# Fitting a minibinder to a greasy helix among arginines

How can a small protein cover an oily surface that is bordered by positive charge? That is the problem posed by this site on a DUF861 domain-containing protein from Burkholderiales. A target helix displays hydrophobic side chains, with arginines alongside them and in nearby loops.

Target sequence: MSESDCRGAAGPTYAQAERLDAAVFKGLDSIALKDDPIEPSWILEGQPHARSGCHSTNTDGWAATHVWECSGGRFRWHFGVEETVLILEGEVRVTDAKGRTQWLVPGTVAYFPTGTWWEWHIPQHVRKLSFNRRSVLPPARFLGRALGVLLRVFTRPTVPRLQPTIKETS

Starting binder, 85 residues: PTEEELREAYEKHKQIVADYLKNGDEVDLYYDVKELMKDFDDIDLIERNLAVLIIAAFSGNFTPQIYDAIMYLWDKLDEVKRRQQ

Here is the predicted structure of the unmutated complex.
Amino acid sequence: MSESDCRGAAGPTYAQAERLDAAVFKGLDSIALKDDPIEPSWILEGQPHARSGCHSTNTDGWAATHVWECSGGRFRWHFGVEETVLILEGEVRVTDAKGRTQWLVPGTVAYFPTGTWWEWHIPQHVRKLSFNRRSVLPPARFLGRALGVLLRVFTRPTVPRLQPTIKETS
Amino acid sequence: PTEEELREAYEKHKQIVADYLKNGDEVDLYYDVKELMKDFDDIDLIERNLAVLIIAAFSGNFTPQIYDAIMYLWDKLDEVKRRQQ
Repeated sequence: MSESDCRGAAGPTYAQAERLDAAVFKGLDSIALKDDPIEPSWILEGQPHARSGCHSTNTDGWAATHVWECSGGRFRWHFGVEETVLILEGEVRVTDAKGRTQWLVPGTVAYFPTGTWWEWHIPQHVRKLSFNRRSVLPPARFLGRALGVLLRVFTRPTVPRLQPTIKETS
Repeated sequence: PTEEELREAYEKHKQIVADYLKNGDEVDLYYDVKELMKDFDDIDLIERNLAVLIIAAFSGNFTPQIYDAIMYLWDKLDEVKRRQQ
């Protein structure tokens, strides 16, 4: 179970779901942090130890606000969601795919587009507030890919189960 | 992997998704799908497991966790297809 898991409303009626959109007021120090290990294949140097905790989710659950901290190290990070970051403590040097670098220090607000790779270098530690949001863009492309998968699976001549020795594309 | 192993992975995936749809966000769907599928590179299995998630999404269950699991398997499918070219 991940502590970064922000819970949304339980399958209530539409009217009940609207009641669950209450504002959230929490001090960041009151948020319990849980180990949130960096993907081992992304680590370049050191033993960075990341922890995170959920402040809140938006009303449809597609975006969330987190507090995150990490010890010293160097790693690559793929932004699978777009993310806005406020640095609270410490510092980190971020490097884009073209080798351009920026130091992020307390008070810096940074925005990272979805689908980008960055190198993070943390000298000692960093603590940040993050707002992230899933991007379903463009919607027609998402739908087209989804329908393509369904078509390929359901046009096979038998039950939608792969036989190890036969690969059907009909 | 053997035919039986592929069949078991597909049946387990369906059970993982069904458990999530029944119990909601107490189930970590993304983690369970990732752990199941990390050792499988069979394109037809990946596509069948994607289809299960896509059907759930189109059936009114397009939640953040369903989205995350779909994106994991799509990224995996793209990577496997590149390696076979």

Structures and changes in binding alike are computed here, not measured. Each step makes one or two replacements in the template, the best design so far, and is compared with it.

## The hydrophobic face

Binder F62, in a loop, and Y67, in helix 4, both rest on target W62 and F142, and Y67 also meets target R134. Which way does binding move with F62E and Y67K?

Downward, by prediction. The binder shifts, E62 hydrogen-bonds to the backbone of target L137, and K67 only grazes the target. Charged side chains probably substitute poorly for rings on this aromatic patch, though the two effects cannot be separated.

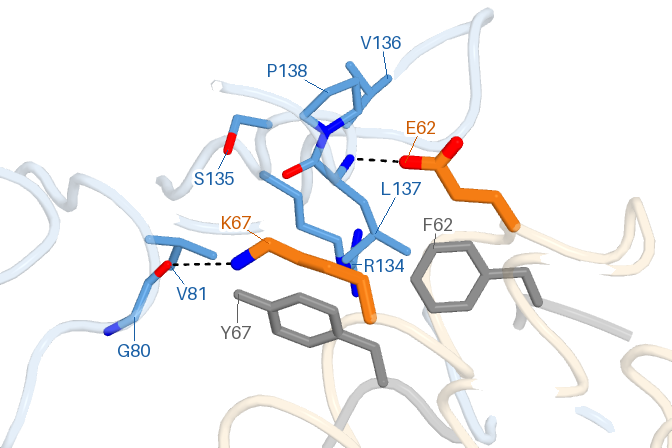
F62E and Y67K near target R134, S135, V136 and L137, with old side chains gray, new ones orange and target residues blue. Here and below, any dashes link polar atoms that lie close in one sampled model; the text counts only contacts that most of the models share.

Binder I54, in helix 3, lies against target A146, V149 and L150. Is binding preserved with I54Y?

Preserved and improved, the prediction says. Y54 keeps the same partners while neighboring contacts rearrange: binder F62 gains target V136, and binder M71 takes up target F142 as Y67 and W74 leave it. The broader ring may cover the helix more fully. I54Y enters the template.

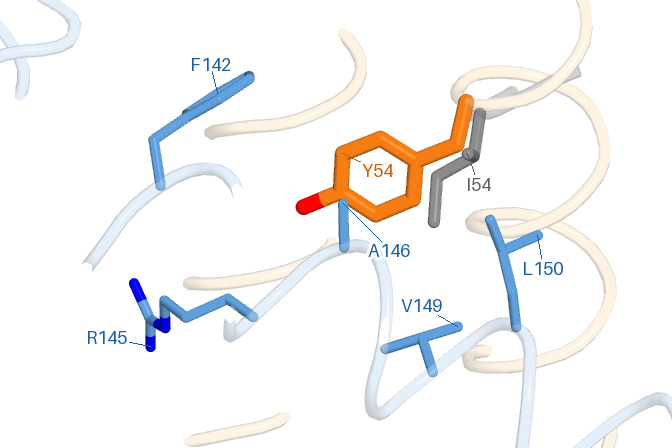
I54Y beside target F142, A146, V149 and L150.

## Helix 3 and the periphery

Binder loop residue D28 brushes target R7. R48, in helix 3, contacts target V153 and L162, close to the like-charged R156. Are D28M and R48A a good idea?

A bad one, as predicted binding drops. M28 finds no lasting partner, and A48 hardly reaches V153 or L162. Removing the long side chain may cost more than relieving the repulsion gains, but D28M could also contribute.

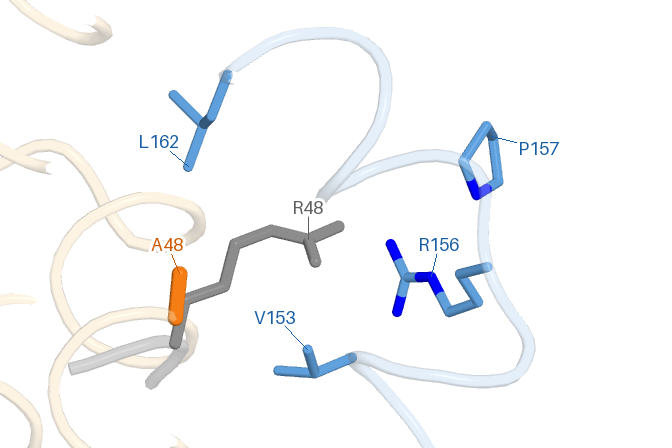
R48A near target V153, R156 and L162.

Binder L50, in helix 3, sits on target V149. Does L50M make a stronger or weaker binder?

Weaker, as modelled. M50 reaches target R145 as well as V149, but binder W74 loses V149 and other contacts reshuffle. Leucine's shape may suit the surrounding packing better.

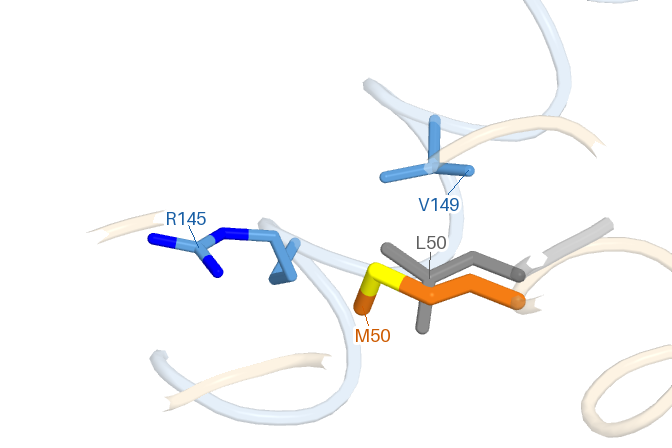
L50M with target R145 and V149.

Binder T2, near the N terminus, has no persistent target contact. Does T2S deserve priority?

Not particularly, since predicted binding is about the same. S2 is equally uninvolved, and the template keeps threonine.

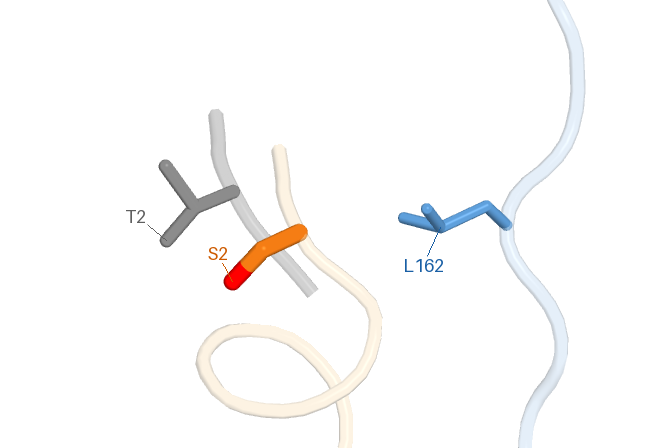
T2S shown with target L162.

Binder Y10, in helix 1, touches target L162, and A51, in helix 3, touches target V153. Are Y10W and A51M worth making?

Probably not, for binding is predicted to fall. W10 loses hold of L162, while M51 spreads over target L150, V153 and F154. The lost contact or crowding at position 51 could be responsible.

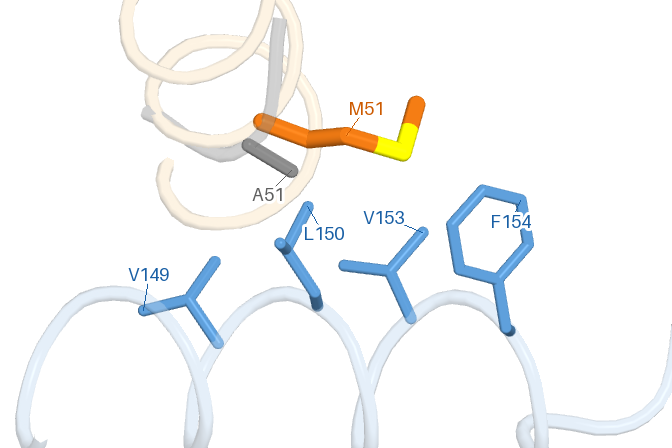
A51M facing target L150, V153 and F154.

Binder L50 meets target V149, and R82, in helix 4, lies near the like-charged target R76. In which direction do L50I and R82K take binding?

Predicted binding deteriorates. I50 still meets V149, and K82 has no settled contact. These contacts do not explain the decline, although position 50 may again be sensitive to shape.

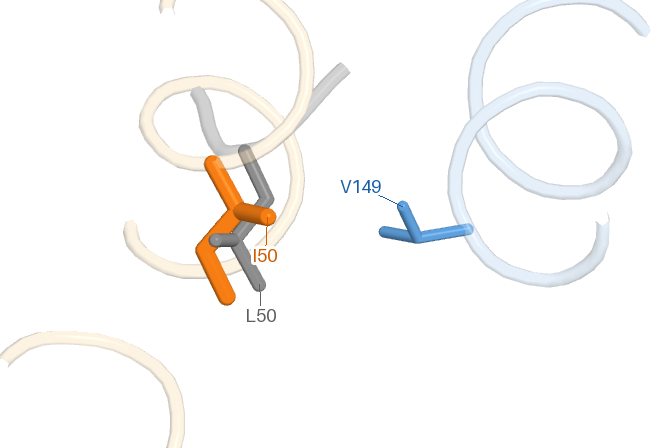
L50I against target V149.

## The charged border

Binder R48 lies on target V153 and L162, near R156, while M71, in helix 4, leans on target F142. Does binding survive R48K and M71E?

It does, and is predicted to improve. In a shifted pose, K48 keeps V153 without the close approach to R156. E71 contacts target G80 and forms a salt bridge with target R145, which binder D78 gives up. Binder Y54 now reaches F142. Better charge matching is a plausible reason, but neither replacement can claim sole credit. Both join the template.

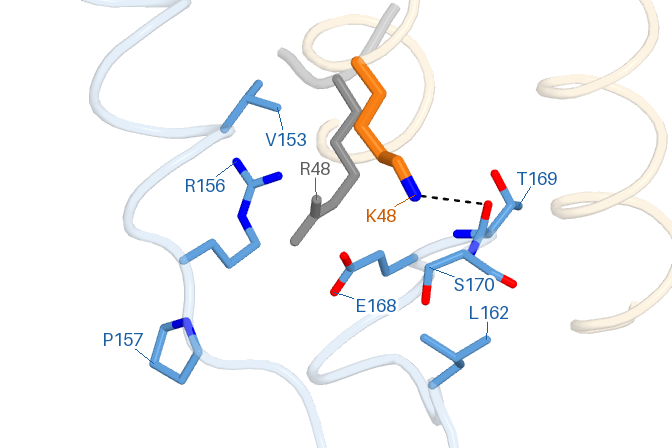
R48K near target V153, R156 and L162.

Binder K48 rests on target V153, and D68, in helix 4, forms salt bridges with target R7 and R134. Is it wise to make K48R and D68L?

No, predicted binding drops sharply. The pose moves, R48 retains V153, and L68 merely skims target V81 and R134. Losing the acid between two arginines is the likelier cause, though the return of arginine at 48 may add to it.

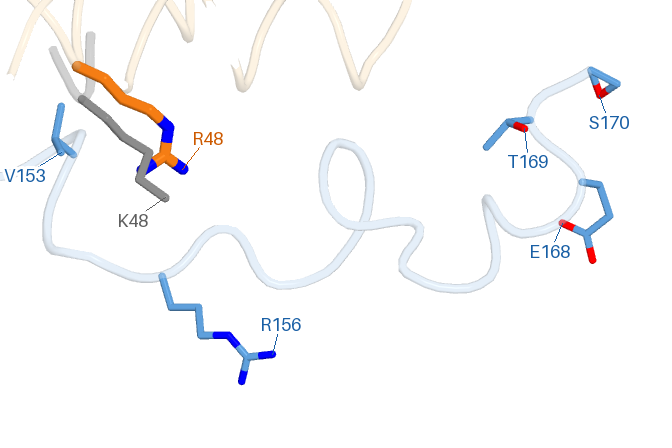
K48R near target V153 and R156.

## Along helix 3 and into the loops

Binder L45, in helix 3, makes no regular target contact, and loop residue T63 just brushes target W62. Do L45M and T63V strengthen or weaken the binder?

They weaken it greatly, by prediction. M45 and V63 engage the target no more than before, although binder Y67 loses its hydrogen bond to the backbone of target S135. The cause is unclear. Threonine just before a helix often caps it, which valine cannot do.

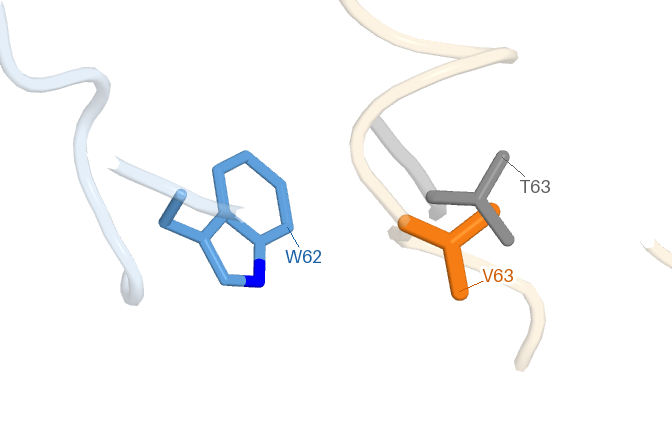
T63V next to target W62.

Binder L50 still covers target V149. Should L50R be a priority?

No, because computed binding falls steeply. R50 keeps V149 but brings positive charge close to target R152. The binder moves, and its Y54 and I55 lose target L150 and F154, respectively. Repulsion probably compounds the loss of leucine's fit.

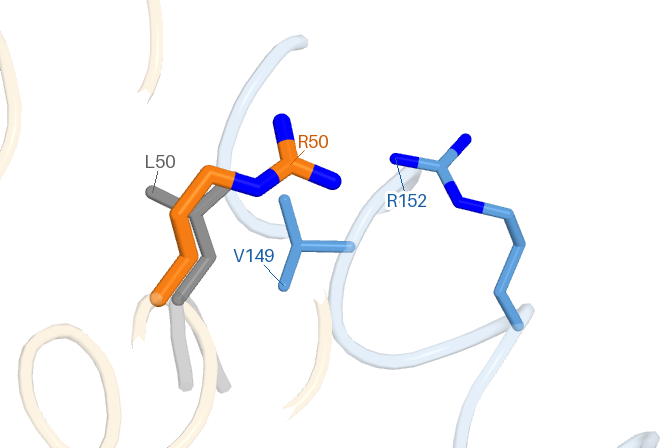
L50R with target V149 and R152.

Binder A51 sits against target V153. Is A51Q worth trying?

Probably not, as a large loss of binding is predicted. The variant cannot be placed reliably on the target, so its contacts are unknown. Together with the A51M variant, this suggests little room here, and a polar amide would be especially awkward on a greasy surface.

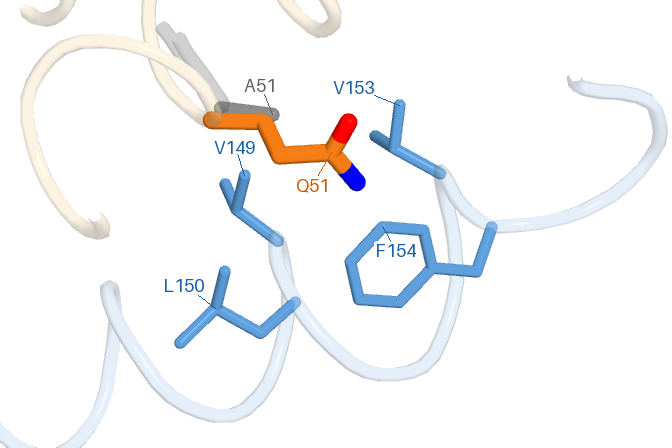
A51Q shown with target V149, L150, V153 and F154.

Binder D44, in helix 3, forms a salt bridge with target R156. Which way does D44E move binding?

Far downward, as modelled. E44 still touches R156, but the salt bridge disappears and the pose changes. The extra methylene seems to misplace the carboxylate, so the same charge is not enough.

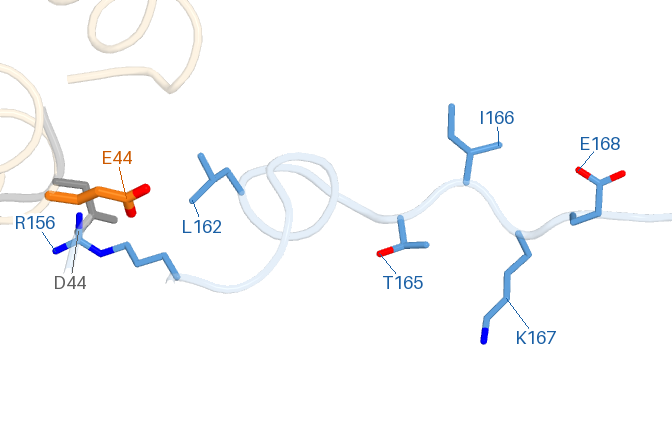
D44E near target R156 and L162.

Binder P64, early in helix 4, nestles against target G61, W62 and R134. Is binding maintained with P64F?

No, it is predicted to be much reduced. F64 keeps only R134, the binder shifts, and its F58 loses target F142. Compact, rigid proline probably fits this loop in a way that a protruding ring cannot.

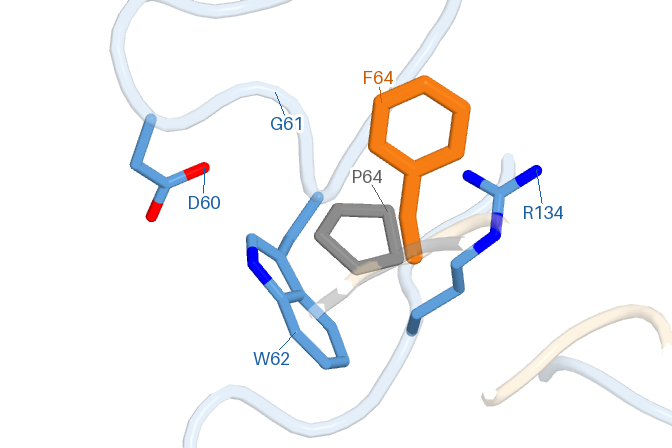
P64F beside target G61, W62 and R134.

Binder loop residue D42 has no stable target partner, while F62 contacts target W62, V136 and F142. Are D42L and F62V a good idea?

A bad one, with a steep predicted drop. L42 remains unengaged, V62 scarcely reaches W62 and F142, and the pose changes. As with the F62E variant, losing the ring is a likely cause, but both came with a second replacement.

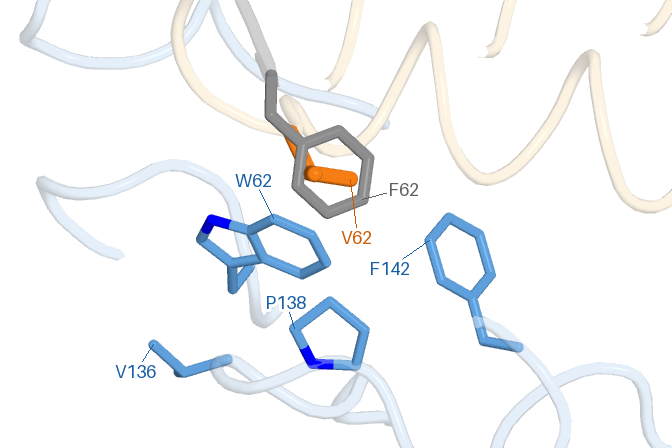
F62V near target W62, V136 and F142.

## What this target asks of a binder

The best design carries R48K, I54Y and M71E. It is predicted to bind far better than the starting binder, with a confidently modelled interface.

Its sequence: PTEEELREAYEKHKQIVADYLKNGDEVDLYYDVKELMKDFDDIDLIEKNLAVLYIAAFSGNFTPQIYDAIEYLWDKLDEVKRRQQ

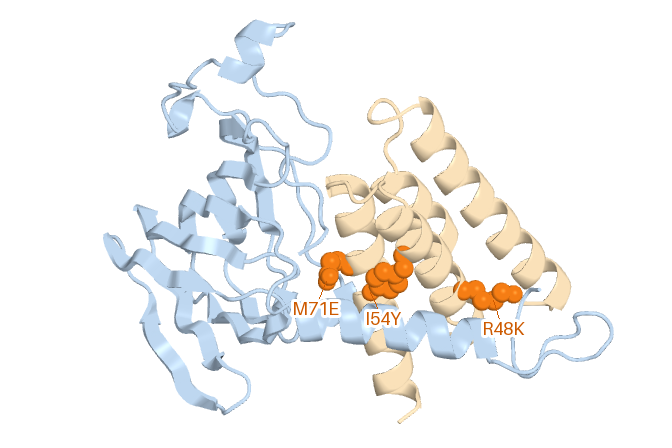
The whole final complex, with the target pale blue, the binder pale orange and side chains that differ from the start as orange spheres.

The predictions favor a closely fitted hydrophobic face on binder helix 3: leucine at 50, a small residue at 51 and tyrosine at 54, with I55 and F58 completing the cover of the target helix from F142 to F154. Around target W62, they favor proline at binder position 64 and, on evidence from paired replacements, aromatic rings at 62 and 67.

At the border, they favor well-placed acids on the binder: D44 for target R156, D68 for target R7 and R134, and E71 for target R145, the last supported only together with K48. Binder E47, never varied, pairs with target R152 and R156.

They argue against positive charge at binder position 50, bulk at 51 or 64, a longer acid at 44, and assuming that residues with little target contact are free to change.